Scientist: The target is a type II toxin-antitoxin system VapC family toxin from Cyanophyceae.

Its sequence is: MKILLDTNVIVDVALERKPFFPDSDRVLSFVEQGQVEGYISGSTFSDLYYIIRRGKGRDSTLAFLRQLATFCQVATVDRAVISLALN

The starting minibinder is: MRLVYMKNDGFVSLFVLDVSEEEAREVLARVMENAFKDLGYQPAIIFAPSDDYGGEPGYEIPVLVKDDNEAEAMKQVFEKYFDIEIAEN

Folding the sequences together gives this model.
Amino acid sequence: MKILLDTNVIVDVALERKPFFPDSDRVLSFVEQGQVEGYISGSTFSDLYYIIRRGKGRDSTLAFLRQLATFCQVATVDRAVISLALN
Amino acid sequence: MRLVYMKNDGFVSLFVLDVSEEEAREVLARVMENAFKDLGYQPAIIFAPSDDYGGEPGYEIPVLVKDDNEAEAMKQVFEKYFDIEIAEN
């Protein structure tokens, strides 16, 4: 089973935001345990960095994202699509 | 413009200093394009405003790398296509 992880689900876990943290934590635990395949879009990955670093700082955020990427697939966005979005 | 390379666990970053946002986005586009061209895949790349290099305002482009081999390959992309300075850890 494959799921696309929403930014808010991941941010809730990273920053332990109530009241959704327990449910979001359970979702990420299923992905981490290999019960489901979790995907994160490339744009979501940048949004996570921007949002989470405001709450826990640069080094902690990079460590969190590195760990997240060990059990989630960061979806490869087509180079052409990324270039258009940045212009 | 100053481009500063920094290696962290799981990421290699390029700090883009003394630039407008438009100039930094041009650097990002070149990083994305040349990484894909040389590596054969598109690595996960982050773009964010930053003052984390010595308090200097600018932008940061962290690139996810799984191990030292990927870190070195991406460093070589930075060195090949950009005039970079190497920060010490």

Colleague: All the structures and binding outcomes here are computed rather than measured.

Scientist: With the starting binder as the reference, does the Phe15Tyr + Glu60Asn variant still hold onto the target as well?

Colleague: No, it is predicted to hold on far less well. In the reference, Glu60 on binder strand 4 makes a salt bridge with target Arg58 and a hydrogen bond to target Tyr49, while Phe15 on strand 2 only grazes that arginine. The variant has no reliable pose. Losing the charge pair is a plausible cause, but the two substitutions cannot be judged separately.

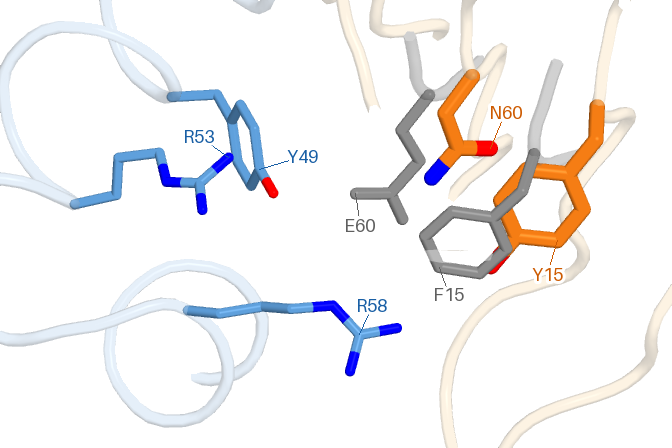
Phe15Tyr + Glu60Asn is shown with old side chains in gray, new ones in orange, and target Tyr49, Arg53 and Arg58 in blue. Dashes in these pictures mark polar contacts in a single prediction; the discussion ignores those that don't recur across predictions.

Scientist: Would Ile46Tyr, on strand 3, leave the binder binding any differently from the reference?

Colleague: No, essentially no differently in the prediction. Isoleucine rests against target Phe45, Ser46 and Tyr49, and tyrosine keeps these while also reaching target Leu65. Elsewhere, polar contacts form, including a salt bridge from binder Arg25 to target Asp47, while binder Asn8 loses its hydrogen bond to target Arg58. The larger ring fits without a net benefit, so Ile46 stays.

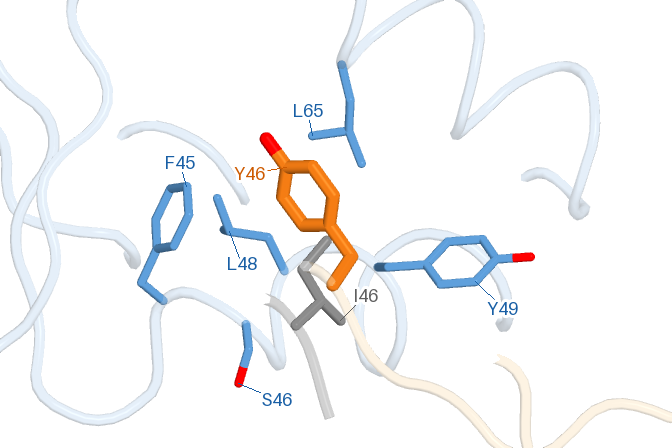
Ile46Tyr is shown with target Phe45, Ser46, Tyr49 and Leu65.

Scientist: Does Ile46Val disrupt the binder's association with the target?

Colleague: Yes, the modelled association is weaker, and the binder can no longer be placed with confidence. Valine is one carbon smaller than isoleucine. Since tyrosine is tolerated, I infer that this position needs enough bulk to reach the rings of target Phe45 and Tyr49.

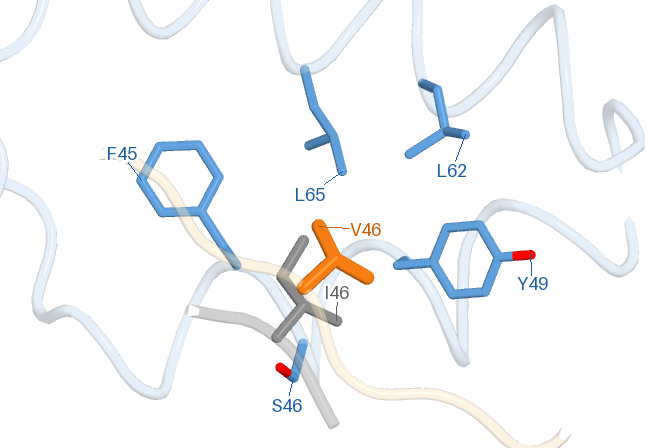
Ile46Val is shown with target Phe45, Ser46, Tyr49, Leu62 and Leu65.

Scientist: What verdict would you give Arg25Ile + Phe47Asn?

Colleague: Unfavourable; predicted binding goes down sharply. Binder Arg25, in helix 1, has no lasting target contact, and Phe47 on strand 3 only brushes target Ser46. The variant gives no trustworthy pose to compare. Swapping an aromatic strand residue for a small polar one might unsettle the binder's fold, but either substitution could be responsible.

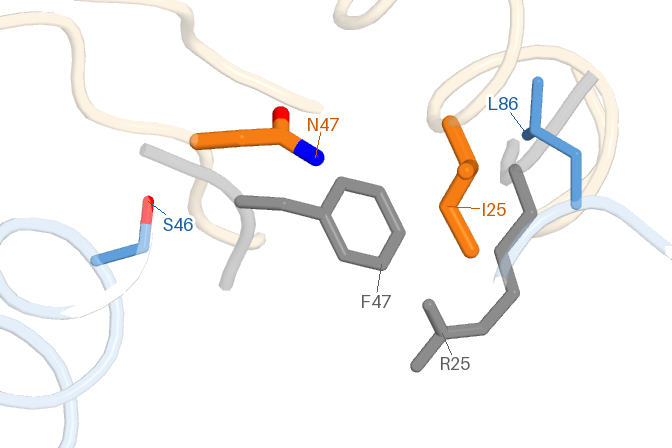
Arg25Ile + Phe47Asn is shown with target Ser46 and Leu86.

Scientist: Does the Glu33Ser variant hold on as well as the reference?

Colleague: Yes, about as well, by the prediction. Neither side chain at this helix 1 position engages the target consistently. A salt bridge appears between binder Asp9 and target Arg66 without evident benefit, and the reference stays.

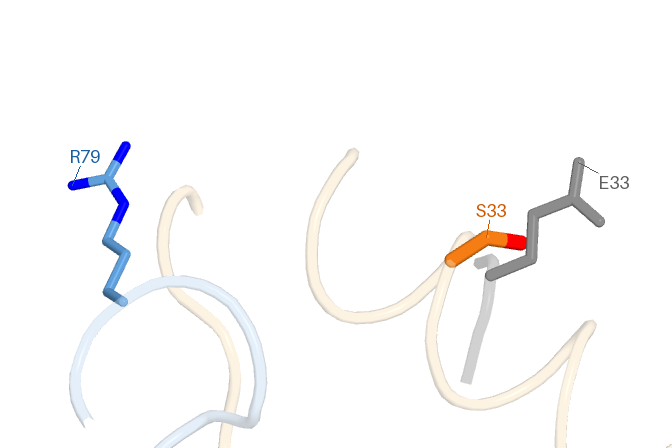
Glu33Ser is shown with target Arg79.

Scientist: Would Arg25Glu make the binder bind any differently?

Colleague: No, computed binding is essentially unchanged. The glutamate lies against target Leu86, whereas arginine has no regular partner, and binder Asp9 again pairs with target Arg66. Position 25 tolerates a charge reversal, though it is not carried forward.

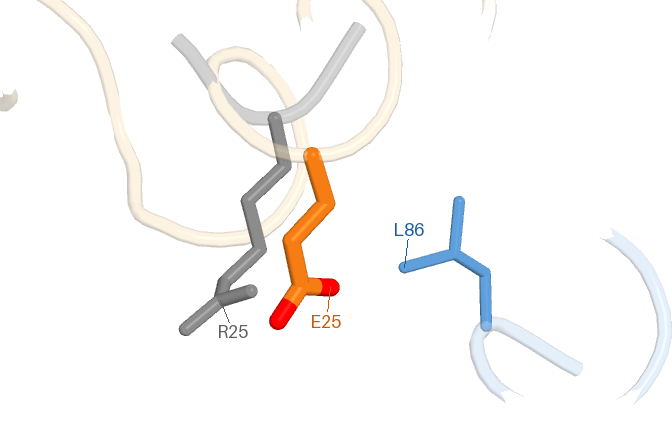
Arg25Glu is shown with target Leu86.

Scientist: Does Phe11Tyr, on strand 2, disrupt the association?

Colleague: No, association is predicted to improve, and this design becomes the reference. Phenylalanine sits among target Phe45, Leu62, Leu65 and Arg66. Tyrosine stays against target Leu62 and hydrogen bonds to target Arg58, which binder Asn8 releases.

The whole pose also shifts. Binder Phe36 meets target Thr76, binder Leu64 meets target Leu65, and binder Gln42 moves from target Thr76 to Val74, which binder Ala44 leaves. A ring with a hydroxyl plausibly suits a spot where a leucine lies beside an arginine, though the repositioning may contribute too.

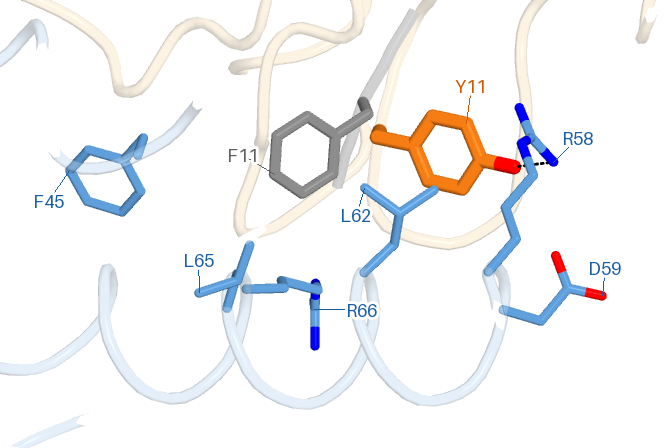
Phe11Tyr is shown with target Phe45, Arg58, Leu62, Leu65 and Arg66.

Scientist: What is your verdict on Gly10Arg, in the adjoining loop?

Colleague: Unfavourable; modelled binding goes down. Glycine scarcely reaches target Arg66, while the arginine variant makes a backbone hydrogen bond to it. Other contacts appear, including binder Ser13 with target Arg58 and binder Asp52 with target Arg53. However, binder Phe36 and Gln42 come away from target Thr76 and Val74, and that lost packing may outweigh the gains.

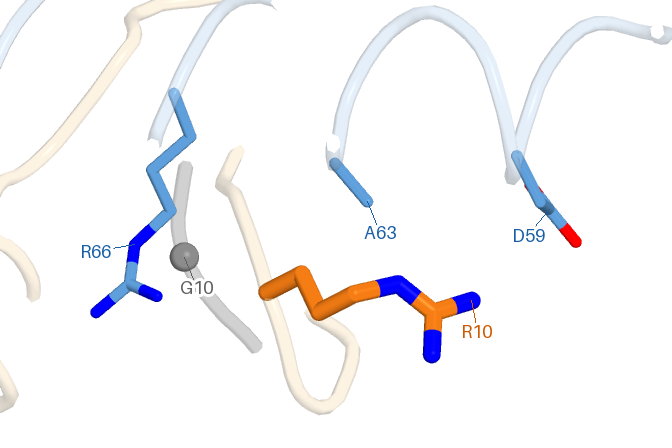
Gly10Arg is shown with target Asp59, Ala63 and Arg66.

Scientist: Does the Tyr41Asp variant still hold on as well?

Colleague: No, it is expected to hold on less well. This binder loop position makes no stable target contact with either residue, so the effect seems indirect. Binder Tyr11 gains packing against target Arg58, and binder Asp52 pairs with target Arg53, but binder Phe36 again leaves target Thr76.

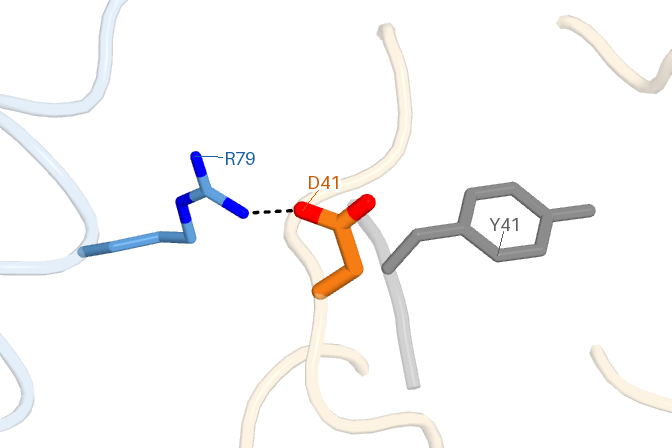
Tyr41Asp is shown with target Arg79.

Scientist: Would Gly10Lys leave it binding differently from the reference?

Colleague: Yes, more weakly in the prediction. Like arginine, lysine gives a backbone hydrogen bond to target Arg66. Once more, binder Asp52 gains target Arg53 while binder Phe36 loses target Thr76. The loop may need glycine's flexibility, or positive charge may be unwelcome near target Arg66; these designs cannot tell us which.

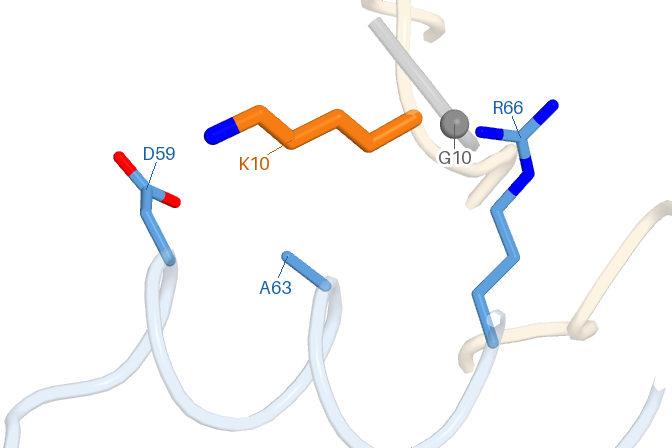
Gly10Lys is shown with target Asp59, Ala63 and Arg66.

Scientist: Does Lys66Met, in the loop after strand 4, disrupt association?

Colleague: No, predicted association is about the same. Methionine keeps the backbone hydrogen bond to target Arg66 and adds packing against target Thr70. A main-chain bond need not depend on the side chain, which probably explains the tolerance. The binder keeps Lys66.

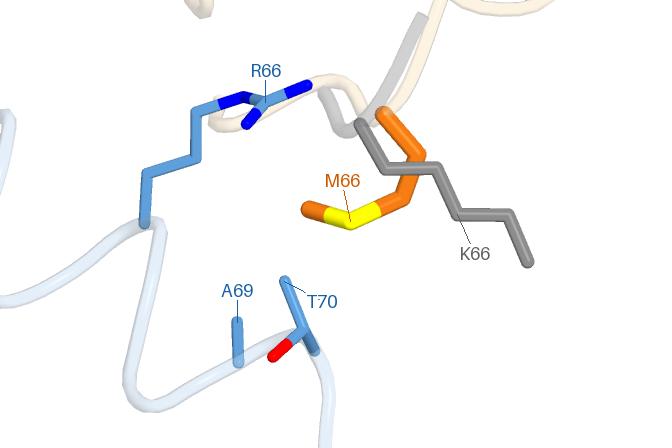
Lys66Met is shown with target Arg66, Ala69 and Thr70.

Scientist: How would you judge Asp52Glu, in the loop after strand 3?

Colleague: Favourable; computed binding goes up, and Glu52 joins Tyr11 in the reference. In this pose, both aspartate and glutamate lie against target Arg58 and form a salt bridge with it. The extra methylene might allow a more comfortable geometry, but the contacts themselves do not explain the gain.

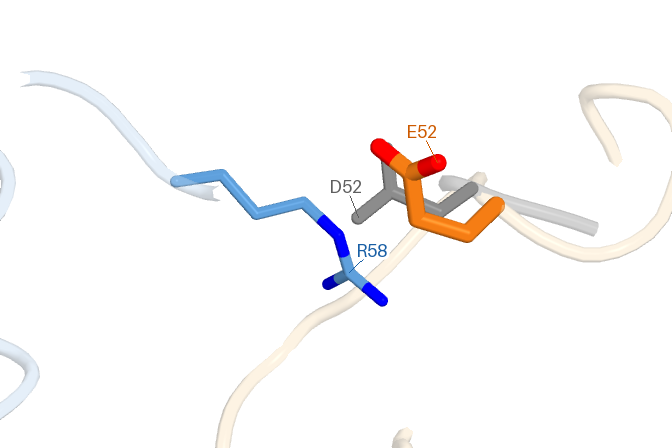
Asp52Glu is shown with target Arg58.

Scientist: Does the Tyr11Val + Leu64Ile variant hold on as well as that reference?

Colleague: No, its predicted hold is far weaker. Valine still touches target Leu62 but cannot supply tyrosine's hydrogen bond to target Arg58. On strand 4, isoleucine retains target Leu65 and Arg66 but loses target Phe45. Binder Glu52 also loses its salt bridge, and binder Lys66 loses a contact with target Thr70 that it has in this reference. Both new side chains branch close to the backbone and may lack the necessary reach, though their shares of the loss are unknown.

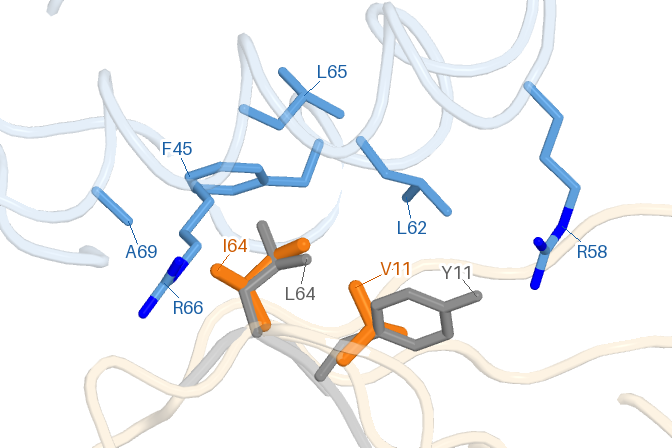
Tyr11Val + Leu64Ile is shown with target Phe45, Arg58, Leu62, Leu65 and Arg66.

Scientist: Would Pro62Ile + Val65Ile leave the binder binding any differently?

Colleague: Yes, more strongly in the model, and both substitutions enter the reference. Binder Pro62, on strand 4, has no persistent target contact in this pose, whereas isoleucine reaches target Leu62. Binder loop position 65 keeps its backbone hydrogen bond to target Arg66 either way. Isoleucine offers a hydrophobic surface and generally suits a strand better than proline, but this design alone cannot assign the credit.

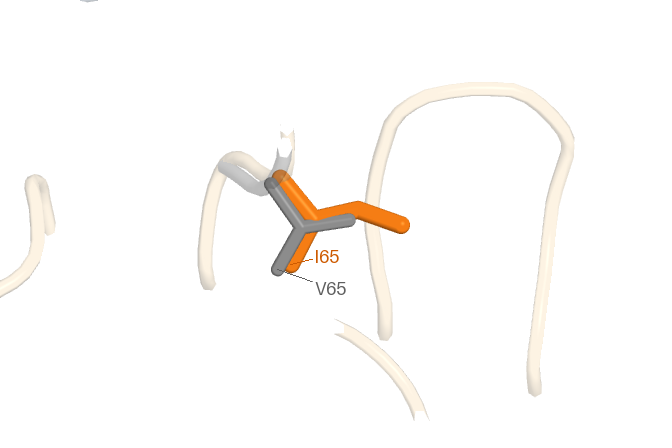
Val65Ile is shown, with no target residue close enough to draw.

Scientist: Does Glu52Gln + Ile65Tyr disrupt association?

Colleague: No, modelled association is essentially unaffected, and the reference stands. Glutamine remains against target Arg58 without the salt bridge. Tyrosine at binder position 65 gives up the backbone hydrogen bond and only skims target Arg66. Neither polar interaction appears indispensable in this background.

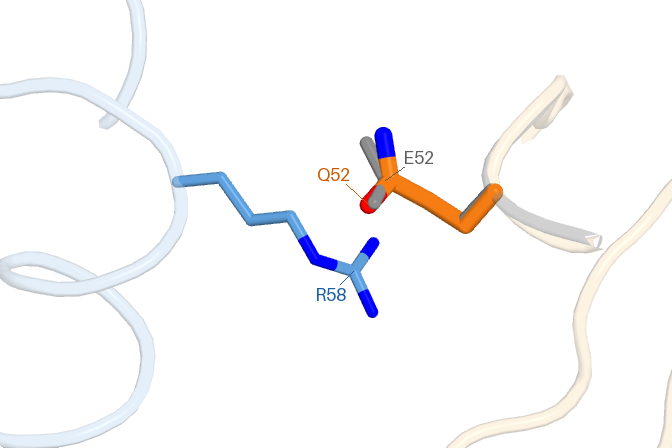
Glu52Gln is shown with target Arg58, with the old binder overlaid on the new pose.

Scientist: What verdict does Glu26Ala get?

Colleague: Neutral; predicted binding is flat. Neither residue at this helix 1 position has a steady partner on the target, so trimming the side chain removes nothing obvious from the interface. The reference keeps Glu26.

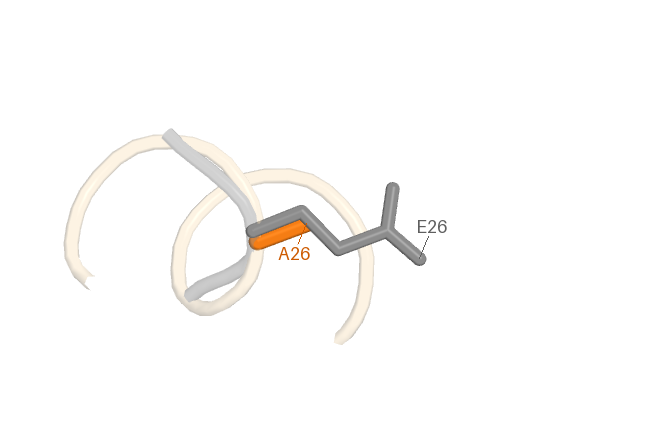
Glu26Ala is shown, with no target residue near enough to include.

Scientist: Does the Asp9Glu + Asp68Glu variant still hold on as well?

Colleague: Yes, it is expected to hold on about as well. Binder positions 9, in a loop, and 68, in helix 2, keep their charge and make no sustained target contact before or after. Neither substitution is kept.

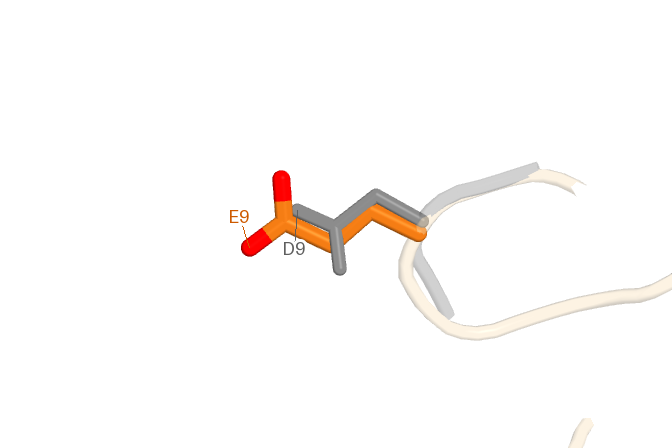
Asp9Glu is shown, with no target residue within drawing range.

Scientist: Would Phe36Ala + Glu52Arg change how it binds?

Colleague: No, predicted binding is much the same, so the reference stays. Alanine gives up the contact with target Thr76, while binder Met32 settles against target Gly42. Binder Arg52 still lies along target Arg58 despite their like charges. The substitutions could offset each other, but with the glutamine result, this suggests length matters more than charge at position 52. It also cautions against blaming the earlier losses solely on binder Phe36 coming away.

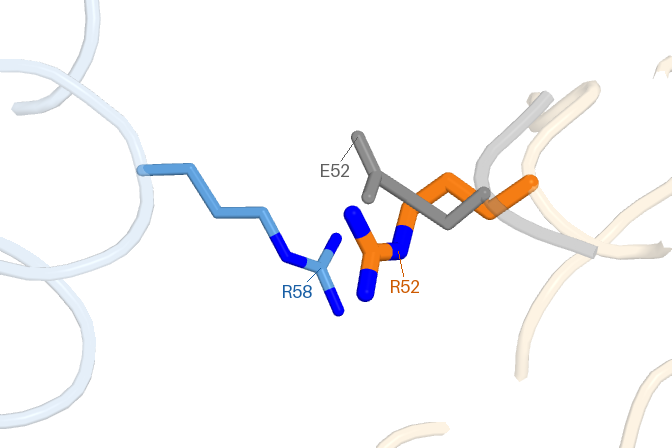
Glu52Arg is shown with target Arg58.

Scientist: Does Ile65Val disrupt association?

Colleague: No, computed association is essentially unaffected, and Ile65 stays. Both residues make the backbone hydrogen bond to target Arg66. Because this design restores valine while keeping binder Ile62, it points to Pro62Ile as the source of that pair's gain.

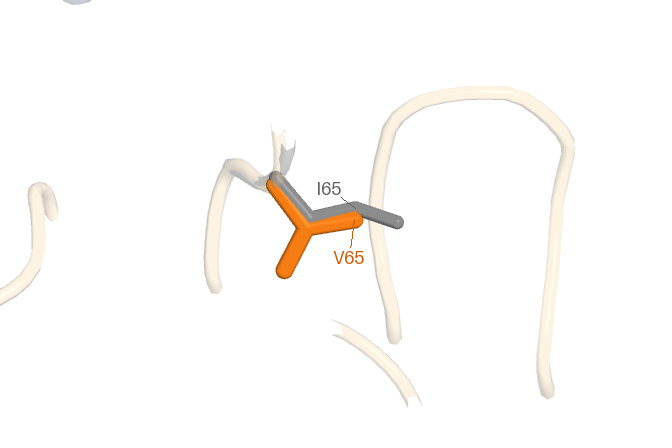
Ile65Val is shown, with no target residue close enough to appear.

Scientist: Which design is best overall?

Colleague: The one carrying Phe11Tyr + Asp52Glu + Pro62Ile + Val65Ile. It is predicted to bind far better than the start, with a confidently modelled interface.

Its sequence is: MRLVYMKNDGYVSLFVLDVSEEEAREVLARVMENAFKDLGYQPAIIFAPSDEYGGEPGYEIIVLIKDDNEAEAMKQVFEKYFDIEIAEN

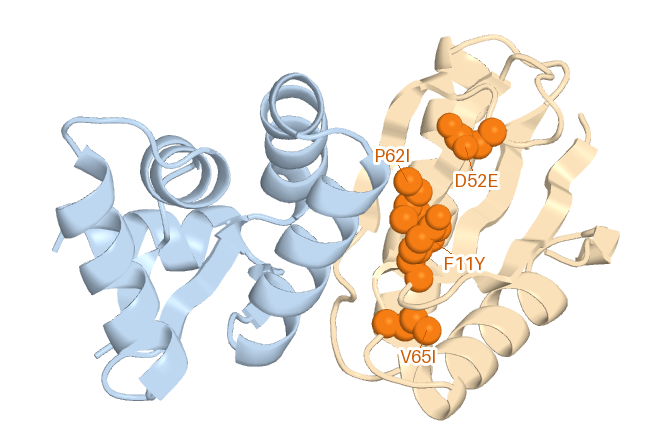
The whole final complex is shown with the target in pale blue, the binder in pale orange, and side chains that differ from the start as orange spheres.

Scientist: What does this target want from a binder?

Colleague: The predictions favour a sheet that covers target Phe45, Tyr49, Leu62 and Leu65 with hydrophobic side chains, here binder Ala44, Ile46, Ala48, Ile62 and Leu64. Position 46 seems to need at least isoleucine's bulk, and position 62 does better with isoleucine than proline.

Around target Arg58, they favour a hydrogen-bonding tyrosine at binder position 11 and a long side chain at 52, whose charge appears secondary. Binder Glu60 supplies a salt bridge there. Binder positions 65 and 66 meet target Arg66 through backbone hydrogen bonds and accept the other side chains tried.

The predictions argue against lysine or arginine at binder position 10, aspartate at 41 and valine at 46. The largest predicted losses come from Phe15Tyr + Glu60Asn, Arg25Ile + Phe47Asn and Tyr11Val + Leu64Ile, so those pairs are best avoided, though no single member can be blamed.